# Mutating a helical minibinder against a Deinococcus UspA domain

The site on this UspA domain-containing protein from Deinococcus poses a problem of mixed chemistry. Leucines, valines and prolines lie among polar side chains and strand backbone, so a binder must cover nonpolar surface without leaving buried polar groups unpaired. The binder here has 72 residues in three helices. Nothing was made or assayed: all structures and binding outcomes are computed.

Target sequence: MMTHILVATDFNLCSLLAVQHTFNLTRALGGHVTLLHVRETENDDGEPAAVLLQKLGRQARRTPECVVRPCGADVAAVILQVANDLEAELIVMGAHGRQEAPHPVLGRTVQQVMRAAVVPVQVVPGTLKLPHPGGRWQVLVGS

Starting binder: QEAFLLLFIFYFRNHFRPGESLKEARRQFKKARKANKKAVDNGGSEEEIFRANAKFIAAWIVFRERRRRERQ

Co-folded model of the target and the binder:
Amino acid sequence: MMTHILVATDFNLCSLLAVQHTFNLTRALGGHVTLLHVRETENDDGEPAAVLLQKLGRQARRTPECVVRPCGADVAAVILQVANDLEAELIVMGAHGRQEAPHPVLGRTVQQVMRAAVVPVQVVPGTLKLPHPGGRWQVLVGS
Amino acid sequence: QEAFLLLFIFYFRNHFRPGESLKEARRQFKKARKANKKAVDNGGSEEEIFRANAKFIAAWIVFRERRRRERQ
């Protein structure tokens, strides 16, 4: 049984945590991961996105497929199209993109993907303010 | 930093009963999917949205596990 998971990253904190979460999920469930970066029109003065995705992919036990796509007009549309083309069963995203103000709980792209996706979308927060009694891990771990 | 959604998924897995049928797991998944959509659409609080989303993904995992067992 193979689950195909698509995780989108713009290399910010939330999306990097989403990538790590996805690798942990596939250790538990099995499956294949595609790392997707949708390239916006920002100027790159560093490493190409494909190289950065390959570096992230080295953390996985199974080598993920690394995909870079041009943004066009709409990042969410590209994510949804890639998920459909790959027949992904799950989309994983960080809660915020790097262009979002800190006002909304979820970034605009995430909301658009969640609204239109026909497969489950998991949203990974960058920092989560959980009510917990002084950092007691036993309450959160459960098992 | 280890209090991310993976812990919520493991927490919800441990609360799903082993004897749950595929039919019941599918029902719980659909219920959780609707609740997640409602929380996002209504602009719920951070905790409300992330909890509903974590429960939804946990229910999806259980449904997939039961479906896999039924096919074997």
């Amino acid at each position: 049984m193979m689950t195909h998971i698509l995780v989108a990253t713009d290399f910010n904190l939330c999306s990097l945590l989403a990538v790590q979460h996805t690798f942990n999920l596939t250790r538990a469930l099995g499956g294949h991961v595609t790392l997707l970066h949708v390239r916006e029109t920002e100027n790159d003065d560093g490493e190409p996105a494909a190289v950065l995705l390959q570096k992230l992919g080295r953390q996985a036990r199974r080598t993920p497929e690394c995909v870079v796509r041009p943004c066009g007009a709409d990042v969410a549309a590209v994510i949804l199209q890639v998920a459909n083309d790959l027949e992904a069963e799950l989309i994983v995203m960080g809660a915020h993109g790097r262009q979002e103000a800190p006002h909304p709980v979820l970034g605009r792209t995430v909301q658009q993907v969640m609204r239109a996706a026909v497969v489950p979308v998991q949203v990974v927060p960058g920092t989560l303010k959980l009510p917990h009694p002084g950092g007691r891990w036993q309450v959160l771990v459960g098992s | 930093q280890e209090a991310f959604l993976l812990l919520f998924i493991f927490y919800f897995r441990n609360h799903f009963r082993p004897g749950e049928s595929l039919k019941e797991a599918r029902r719980q998944f659909k219920k959780a999917r609707k609740a997640n959509k409602k929380a996002v659409d209504n602009g719920g609080s951070e905790e409300e949205i992330f909890r509903a989303n974590a429960k939804f993904i946990a229910a999806w995992i259980v449904f997939r596990e039961r479906r896999r067992r039924e096919r074997q």

The starting binder is the first running best. Each design mutates the running best and is compared with it.

## 1. Leu5Lys/Trp60Thr

Binder Leu5, in helix 1, grazes target His21, while Trp60, in helix 3, packs against target Glu89, Leu90 and Pro120. As a result of Leu5Lys/Trp60Thr, predicted affinity falls sharply, and the mutations are discarded. No reliable pose emerges. Threonine probably cannot cover the surface that the indole did, though the new lysine charge may also contribute.

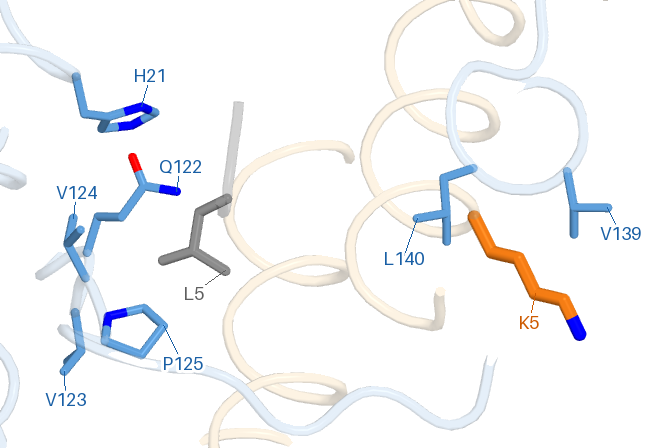
Leu5Lys laid onto the earlier pose near target His21 and Val124, with the old side chain gray, the new one orange and target residues blue. In every panel, a dashed line is a polar contact in that particular model; the text goes by what most predictions agree on, which may be fewer bonds.

## 2. Leu5Tyr/Phe29Tyr/Asn53Met

Binder Leu5 lies at the edge of target His21, and Phe29, in helix 2, has no steady contact. Asn53, in helix 3, hydrogen-bonds to the backbone of target Val121 and Val123. Due to these mutations, the modelled interaction is severely undermined, and the binder cannot be placed with confidence. Methionine has no amide to pair with the strand, a plausible cause that this design does not isolate.

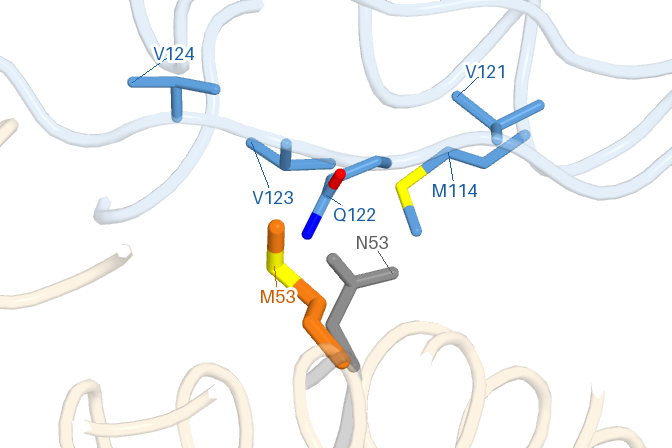
Asn53Met laid onto the earlier pose beside target Val121, Gln122 and Val123.

## 3. Ala3Met/Leu7Val/Ile61Lys

In binder helix 1, Ala3 brushes target Leu128 and Leu130, and Leu7 brushes target Leu140. Ile61, in helix 3, rests on target Leu29. As for this combination, the binder ends up binding worse in the prediction. The pose shifts, Met3 and Val7 make no steady contact, and binder Phe50 leaves target Leu128. Lys61 still reaches target Leu29, where its charge may suit the nonpolar surface poorly.

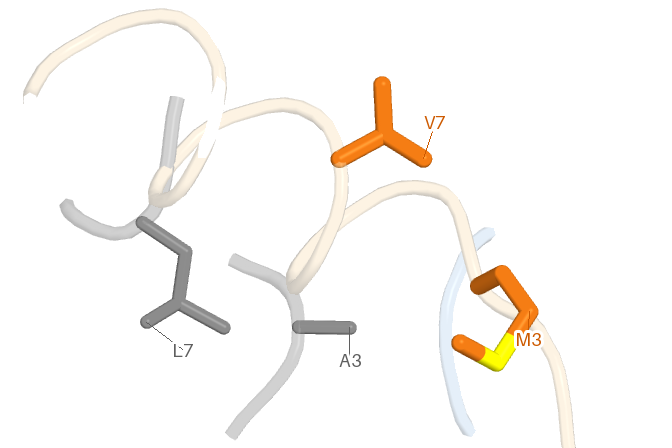
Ala3Met/Leu7Val with the old binder laid onto the new pose and no target residue near enough to draw.

## 4. Val40Leu/Phe50Tyr

Binder Val40, in helix 2, touches target Leu106 and Met114. Phe50, in helix 3, lies against target Ala95, Val105, Leu106, Val123, Pro125 and Leu128. As a result of Val40Leu/Phe50Tyr, predicted affinity holds, and the running best stays. Leu40 trades target Leu106 for Arg115. Tyr50 keeps target Ala95, Pro125 and Leu128 and hydrogen-bonds to the Val105 backbone, perhaps offsetting the packing it loses.

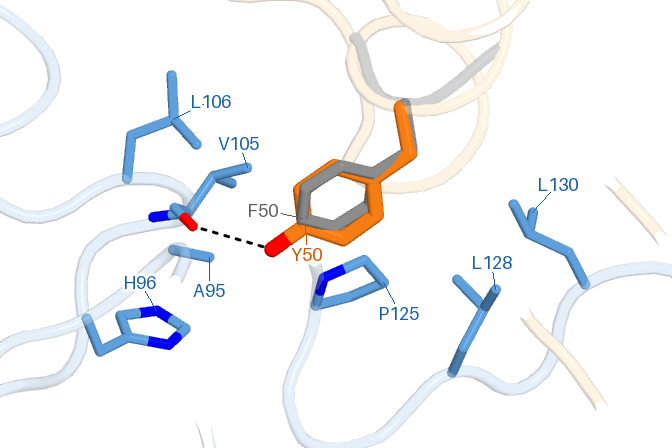
Phe50Tyr among target Ala95, Val105, Pro125 and Leu128.

## 5. Arg13Gln/Asn14Trp

Neither Arg13 nor Asn14, both in binder helix 1, contacts the target steadily. Due to Arg13Gln/Asn14Trp, the computed interaction is essentially undisturbed, and the pair is not retained. The new residues also find no steady partner, although binder Gln1 now touches target Leu17. A large aromatic group presumably offers little where it has nothing to cover.

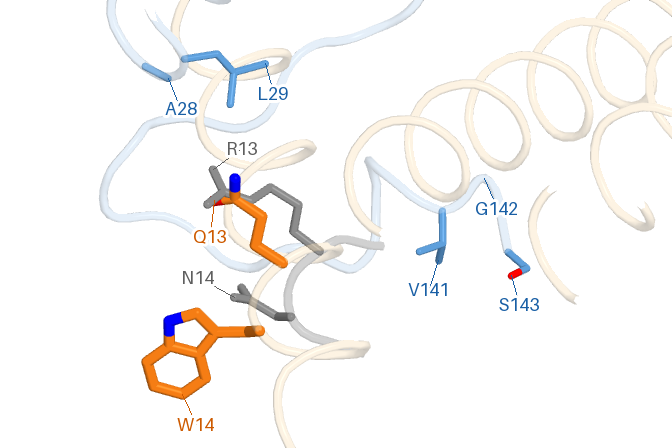
Arg13Gln/Asn14Trp with target Ala28, Leu29 and Val141 through Ser143.

## 6. Asn53Asp/Arg64Trp/Arg68Leu

Along binder helix 3, Asn53 bonds to the target strand, Arg64 packs on target Met1 and hydrogen-bonds to target Thr3, and Arg68 skims target Met1. As for these substitutions, the binder ends up binding far worse in the model, with no dependable pose. Aspartate has asparagine's shape but cannot donate a hydrogen bond and could bury a charge beside backbone carbonyls. Losing the arginines may add to the penalty.

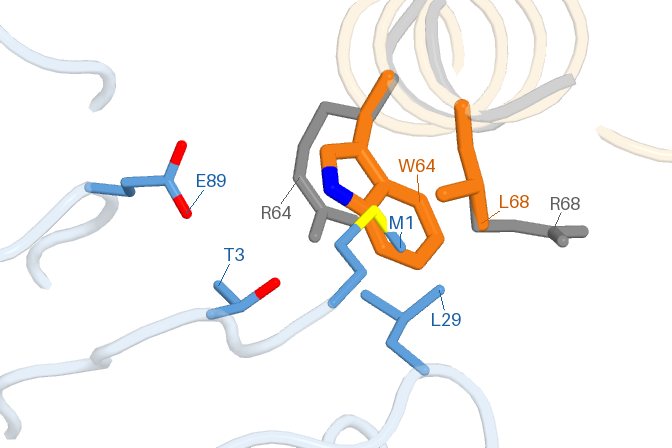
Arg64Trp/Arg68Leu laid onto the earlier pose near target Met1, Thr3 and Glu89.

## 7. Phe56Lys/Arg68Glu

Binder Phe56, in helix 3, packs on target Pro120, and Arg68 only just reaches target Met1. As a result of Phe56Lys/Arg68Glu, predicted affinity is about unchanged, so the running best remains. Lys56 grazes target Met114 and Val121, and Glu68 stays peripheral. Binder Phe29 takes over target Pro120, which may compensate for the missing ring. Elsewhere, binder Gln1 gains target Leu17 and binder Val40 loses target Met114.

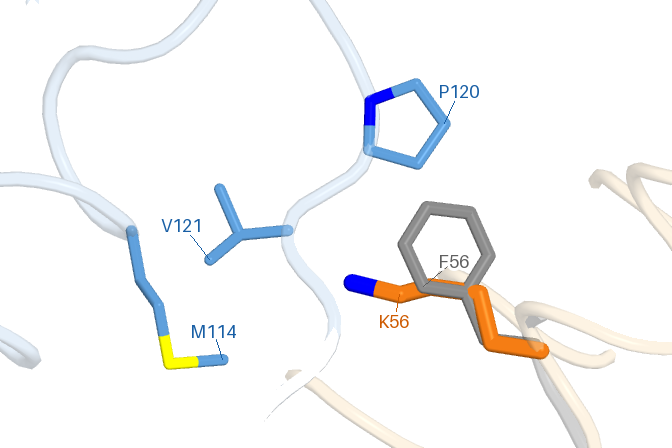
Phe56Lys beside target Met114, Pro120 and Val121.

## 8. Leu5Phe/Asn53Ile

Binder Leu5 makes slight contact with target His21, while Asn53 pairs with the backbone of target Val121 and Val123. Due to Leu5Phe/Asn53Ile, the modelled interaction is greatly weakened, and no confident pose is found. Isoleucine could leave those backbone groups covered but unpaired. This fits the other designs that replace Asn53, although each carries additional mutations.

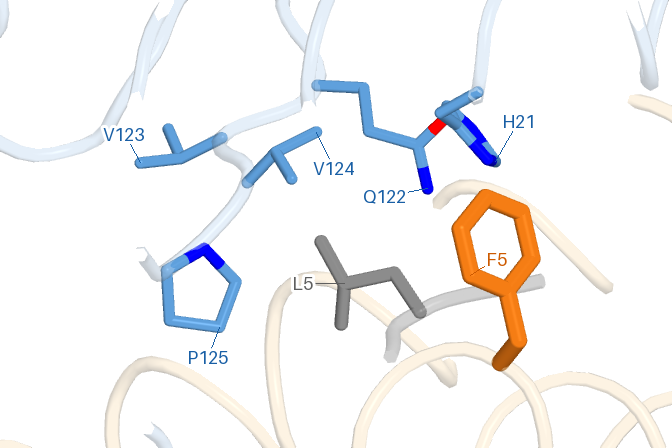
Leu5Phe laid onto the earlier pose near target His21 and Gln122 through Pro125.

## 9. Phe50His/Arg64Leu

Binder Phe50 occupies the nonpolar patch around target Val105 and Pro125, and Arg64 engages target Met1 and Thr3. As for Phe50His/Arg64Leu, the binder ends up with far poorer predicted binding and no trustworthy placement. Histidine is smaller and more polar than phenylalanine, and leucine cannot supply arginine's hydrogen bond. Their effects cannot be separated here.

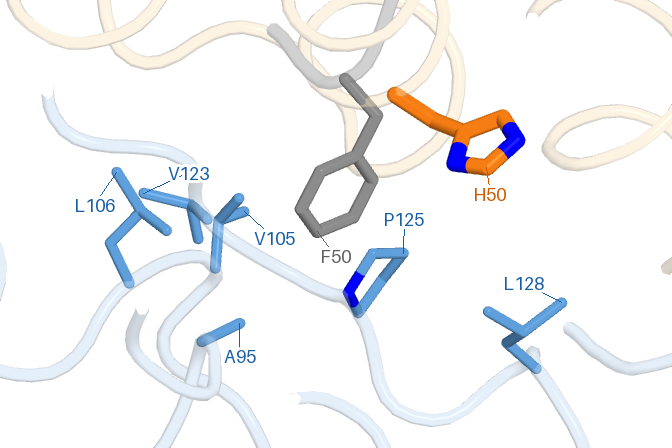
Phe50His with target Val105, Leu106, Val123 and Pro125.

## 10. Tyr11Phe/Phe50Leu/Arg64Ile

Binder Tyr11, in helix 1, has no steady partner. Phe50 covers the patch around target Pro125, and Arg64 bonds to target Thr3. As a result of these mutations, computed affinity stays about level, and none is adopted.

In a shifted pose, Phe11 meets target Trp137, Leu50 keeps target Leu106, Val123 and Pro125, and Ile64 disengages. Binder Glu46 gains a hydrogen bond to target His96. Such new contacts may balance the losses, so neither Phe50 nor Arg64 appears indispensable.

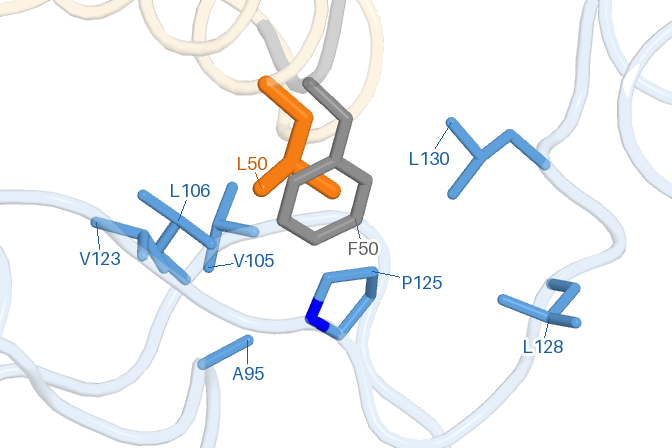
Phe50Leu near target Leu106, Val123 and Pro125.

## 11. Phe4Tyr/Leu5Phe

Phe4 and Leu5, neighbors in binder helix 1, both make only glancing contact with target His21. Due to Phe4Tyr/Leu5Phe, the predicted interaction is reinforced, and this design becomes the running best.

Tyr4 packs against target His21, Val124, Pro125 and Leu130, and Phe5 against target Asn24. The larger side chains appear to seat helix 1 more fully, though neither can be credited alone. Leu5Phe also occurs in design 8, which points toward Asn53Ile as the liability there.

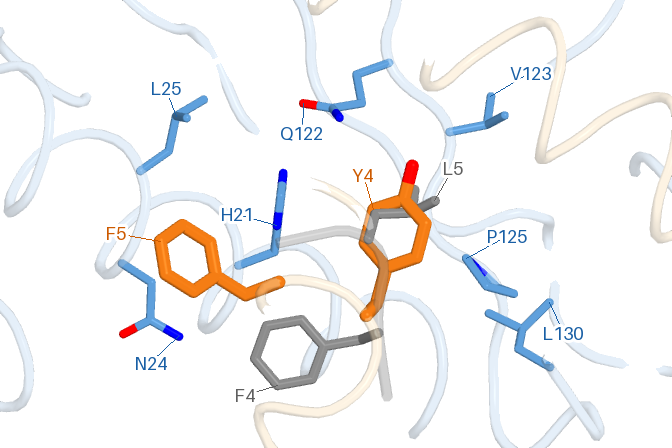
Phe4Tyr/Leu5Phe with target His21, Asn24, Pro125 and Leu130.

## 12. Phe5Thr/Phe56Leu

In the new running best, binder Phe5 rests on target Asn24 and Phe56 on target Pro120. As for Phe5Thr/Phe56Leu, the binder ends up binding less well in the model. The pose moves, Thr5 hydrogen-bonds to target His21, and Leu56 keeps target Pro120. Binder Arg33 also bonds to the backbone of target Ala117 and Val118. These gains do not explain the decline. Since design 7 tolerates losing Phe56, the smaller residue at position 5 is the likelier cause.

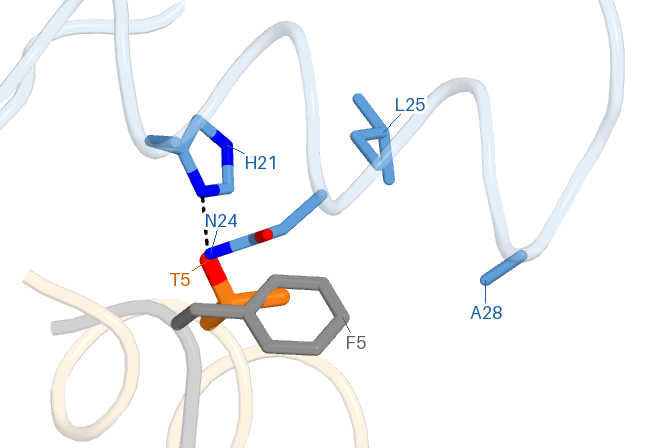
Phe5Thr beside target His21, Asn24 and Leu25.

## 13. Leu7Phe/Asn53Ser

Binder Leu7 now packs on target Leu130, and Asn53 holds the backbone of target Val121 and Val123. As a result of Leu7Phe/Asn53Ser, predicted affinity drops steeply. Ser53 bonds to target Gln122 instead, and Phe7 has no steady contact. The pose shifts, and binder Tyr4 loses target His21, Val124 and Pro125. Serine is probably too short to bridge the strand as the amide does, so polarity alone seems insufficient.

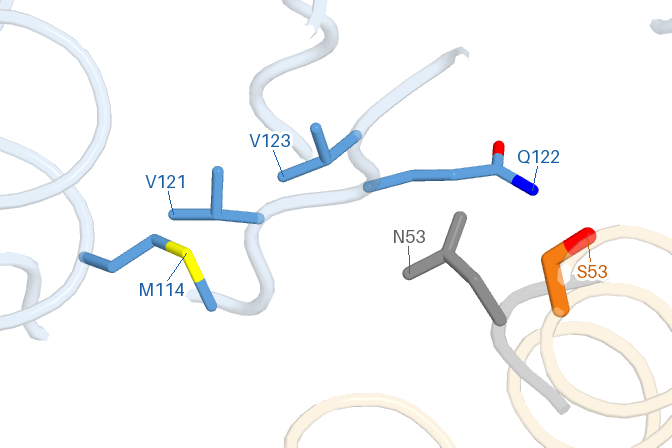
Asn53Ser next to target Val121, Gln122 and Val123.

## 14. Glu2Tyr/Asn36Thr/Arg64Asn

Binder Glu2, in helix 1, skims target Gln20 and Asn24, and Asn36, in helix 2, skims target Met114. Arg64 hydrogen-bonds to target Thr3 and now forms a salt bridge with target Glu89. Due to these mutations, the computed interaction is undermined. Tyr2 and Thr36 remain marginal, Asn64 loses its partners, and binder Tyr4 leaves target Val124 as the pose shifts. The missing salt bridge may matter, with no evident gain to offset it.

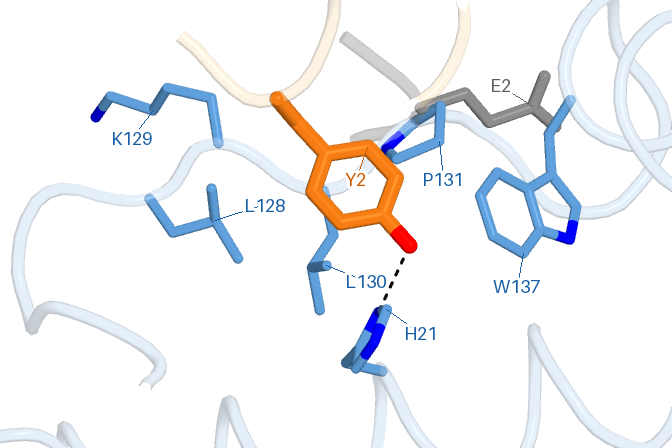
Glu2Tyr near target Lys129 and Pro131, with the old binder laid onto the new pose.

## 15. Ala35Gly/Phe50His/Arg64Leu

Binder Ala35, in helix 2, has no steady target contact. Phe50 sits among target Ala95, Val105, Leu106, Val123 and Pro125, and Arg64 links target Thr3 and Glu89. As for this set, the binder ends up binding much worse in the prediction, without a reliable pose. The result echoes design 9 but again cannot distinguish His50 from Leu64. Glycine may also destabilize helix 2.

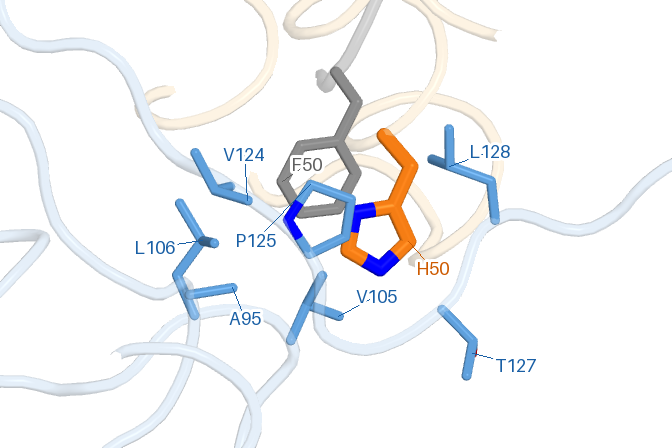
Phe50His near target Ala95, Val105, Leu106 and Pro125.

## 16. Phe56Tyr/Ile57Val/Trp60Phe

On binder helix 3, Phe56 touches target Pro120, Ile57 touches target Gln122, and Trp60 covers target Glu89, Leu90 and Pro120. As a result of these mutations, predicted affinity holds steady, and the running best is unchanged. Tyr56 keeps target Pro120, Val57 adds target Leu90, and Phe60 contacts target Met2, Glu89 and Pro120. The conservative replacements seem to share out much the same surface.

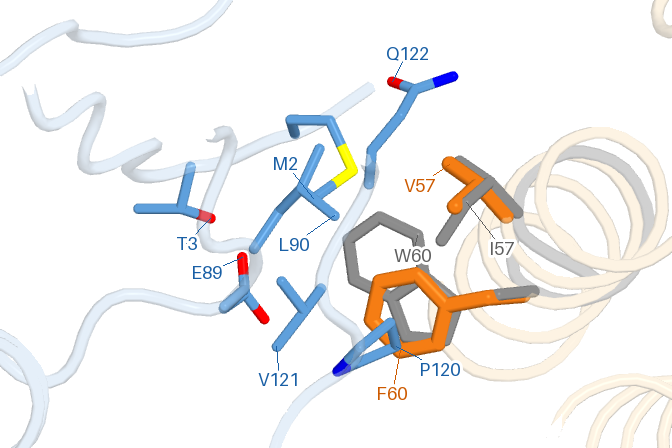
Trp60Phe/Ile57Val with target Glu89, Leu90, Pro120 and Gln122.

## 17. Phe5Leu/Glu46Asp/Ile61Thr

Binder Phe5 packs on target Asn24, while in helix 3 Glu46 packs on target Val105 and Ile61 on target Leu29. Due to this combination, the modelled interaction is badly undermined. In a shifted pose, Leu5 meets target His21, Gln122 and Val124, as binder Tyr4 loses His21 and Val124 and binder Phe8 loses His21. Asp46 only grazes its target loop, and Thr61 retains target Leu29. Helix 1 appears unseated, although all the shortened side chains may contribute.

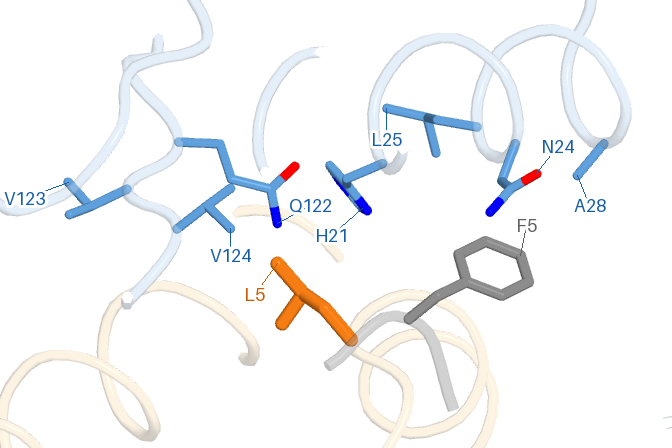
Phe5Leu among target His21, Asn24, Gln122 and Val124.

## 18. Gln1His/Ile9Met/Phe50His

Binder Gln1, at the N-terminus, brushes target Leu17 and Gln20, and Ile9, in helix 1, has no steady contact. Phe50 spans the patch from target Val105 to Pro125. As for these mutations, the binder ends up binding better in the prediction and becomes the running best.

His1 stays marginal, Met9 grazes target Leu25, Ala28 and Leu29, and His50 keeps only target Pro125. Binder Phe5 gains target His21 and Leu25, so closer seating of helix 1 may outweigh the reduced packing at position 50. Histidine is evidently tolerated here, casting suspicion on Arg64Leu, or its pairing with His50, in designs 9 and 15.

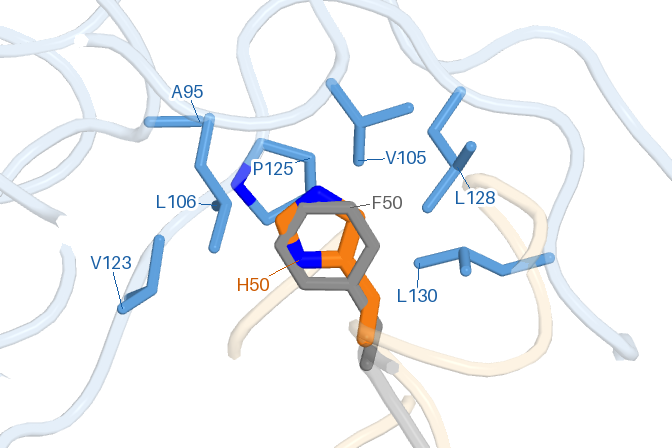
Phe50His with target Val105, Val123, Pro125 and Leu128.

## 19. His50Tyr/Ile57Thr/Glu65Gln

In binder helix 3, His50 rests on target Pro125, Ile57 on target Gln122 and Glu65 on target Met1. As a result of His50Tyr/Ile57Thr/Glu65Gln, predicted affinity decreases, and the mutations are dropped.

Tyr50 adds target Ala95, Val105 and Leu128, Thr57 hydrogen-bonds to target Gln122 and touches Leu90, and Gln65 keeps target Met1. Binder Trp60 gains a bond to the target Glu89 backbone but stops packing on Glu89 and Leu90. That loss, perhaps caused by the polar threonine nearby, could outweigh the gains, though the contacts do not settle it.

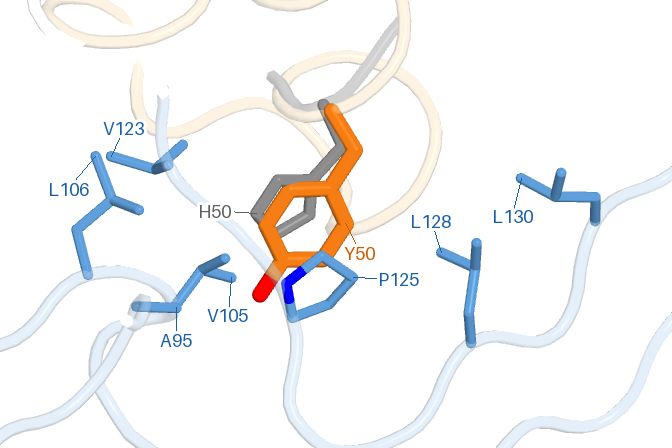
His50Tyr among target Ala95, Val105, Pro125 and Leu128.

## What the predictions favor

The best overall is design 18, which carries Gln1His/Phe4Tyr/Leu5Phe/Ile9Met/Phe50His. It has a confidently modelled interface and is predicted to bind better than the start.

Final binder: HEAYFLLFMFYFRNHFRPGESLKEARRQFKKARKANKKAVDNGGSEEEIHRANAKFIAAWIVFRERRRRERQ

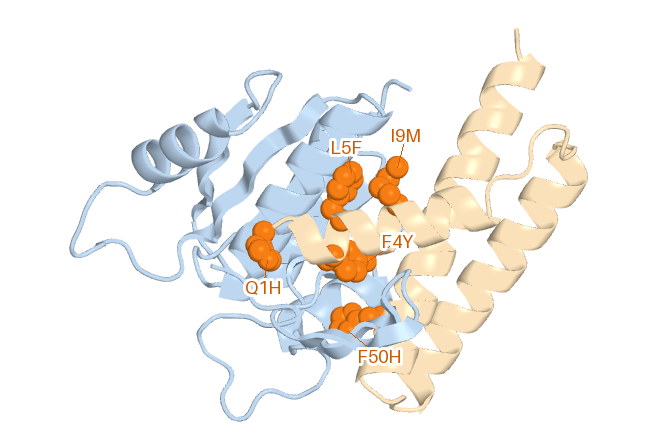
The final complex, with the target pale blue, the binder pale orange and side chains that differ from the start as orange spheres.

The predictions favor an asparagine at binder position 53, paired with the backbone of target Val121 and Val123. Every design replacing it, whether with methionine, aspartate, isoleucine or serine, fares far worse, though always alongside other mutations. They also favor aromatic residues on helix 1: Tyr4 against target His21, Val124 and Pro125, and Phe5 and Phe8 against the target helix bearing His21 and Leu25.

Along binder helix 3, the favored pattern is a nonpolar residue at 57, an aromatic ring at 60 over target Glu89 and Pro120, and isoleucine at 61 against target Leu29. Arg64 usefully pairs with target Thr3 and Glu89, although one shifted pose manages without it. Binder Val40 and Ile49 cover target Leu106. Positions 50 and 56 are more permissive, with phenylalanine, tyrosine, leucine and histidine each tolerated at 50 in some setting.

The predictions argue against replacing Asn53, shrinking Phe5, or putting small polar or charged residues at 60 and 61. Extra hydrogen bonds do not reliably help when the pose shifts or existing packing is lost.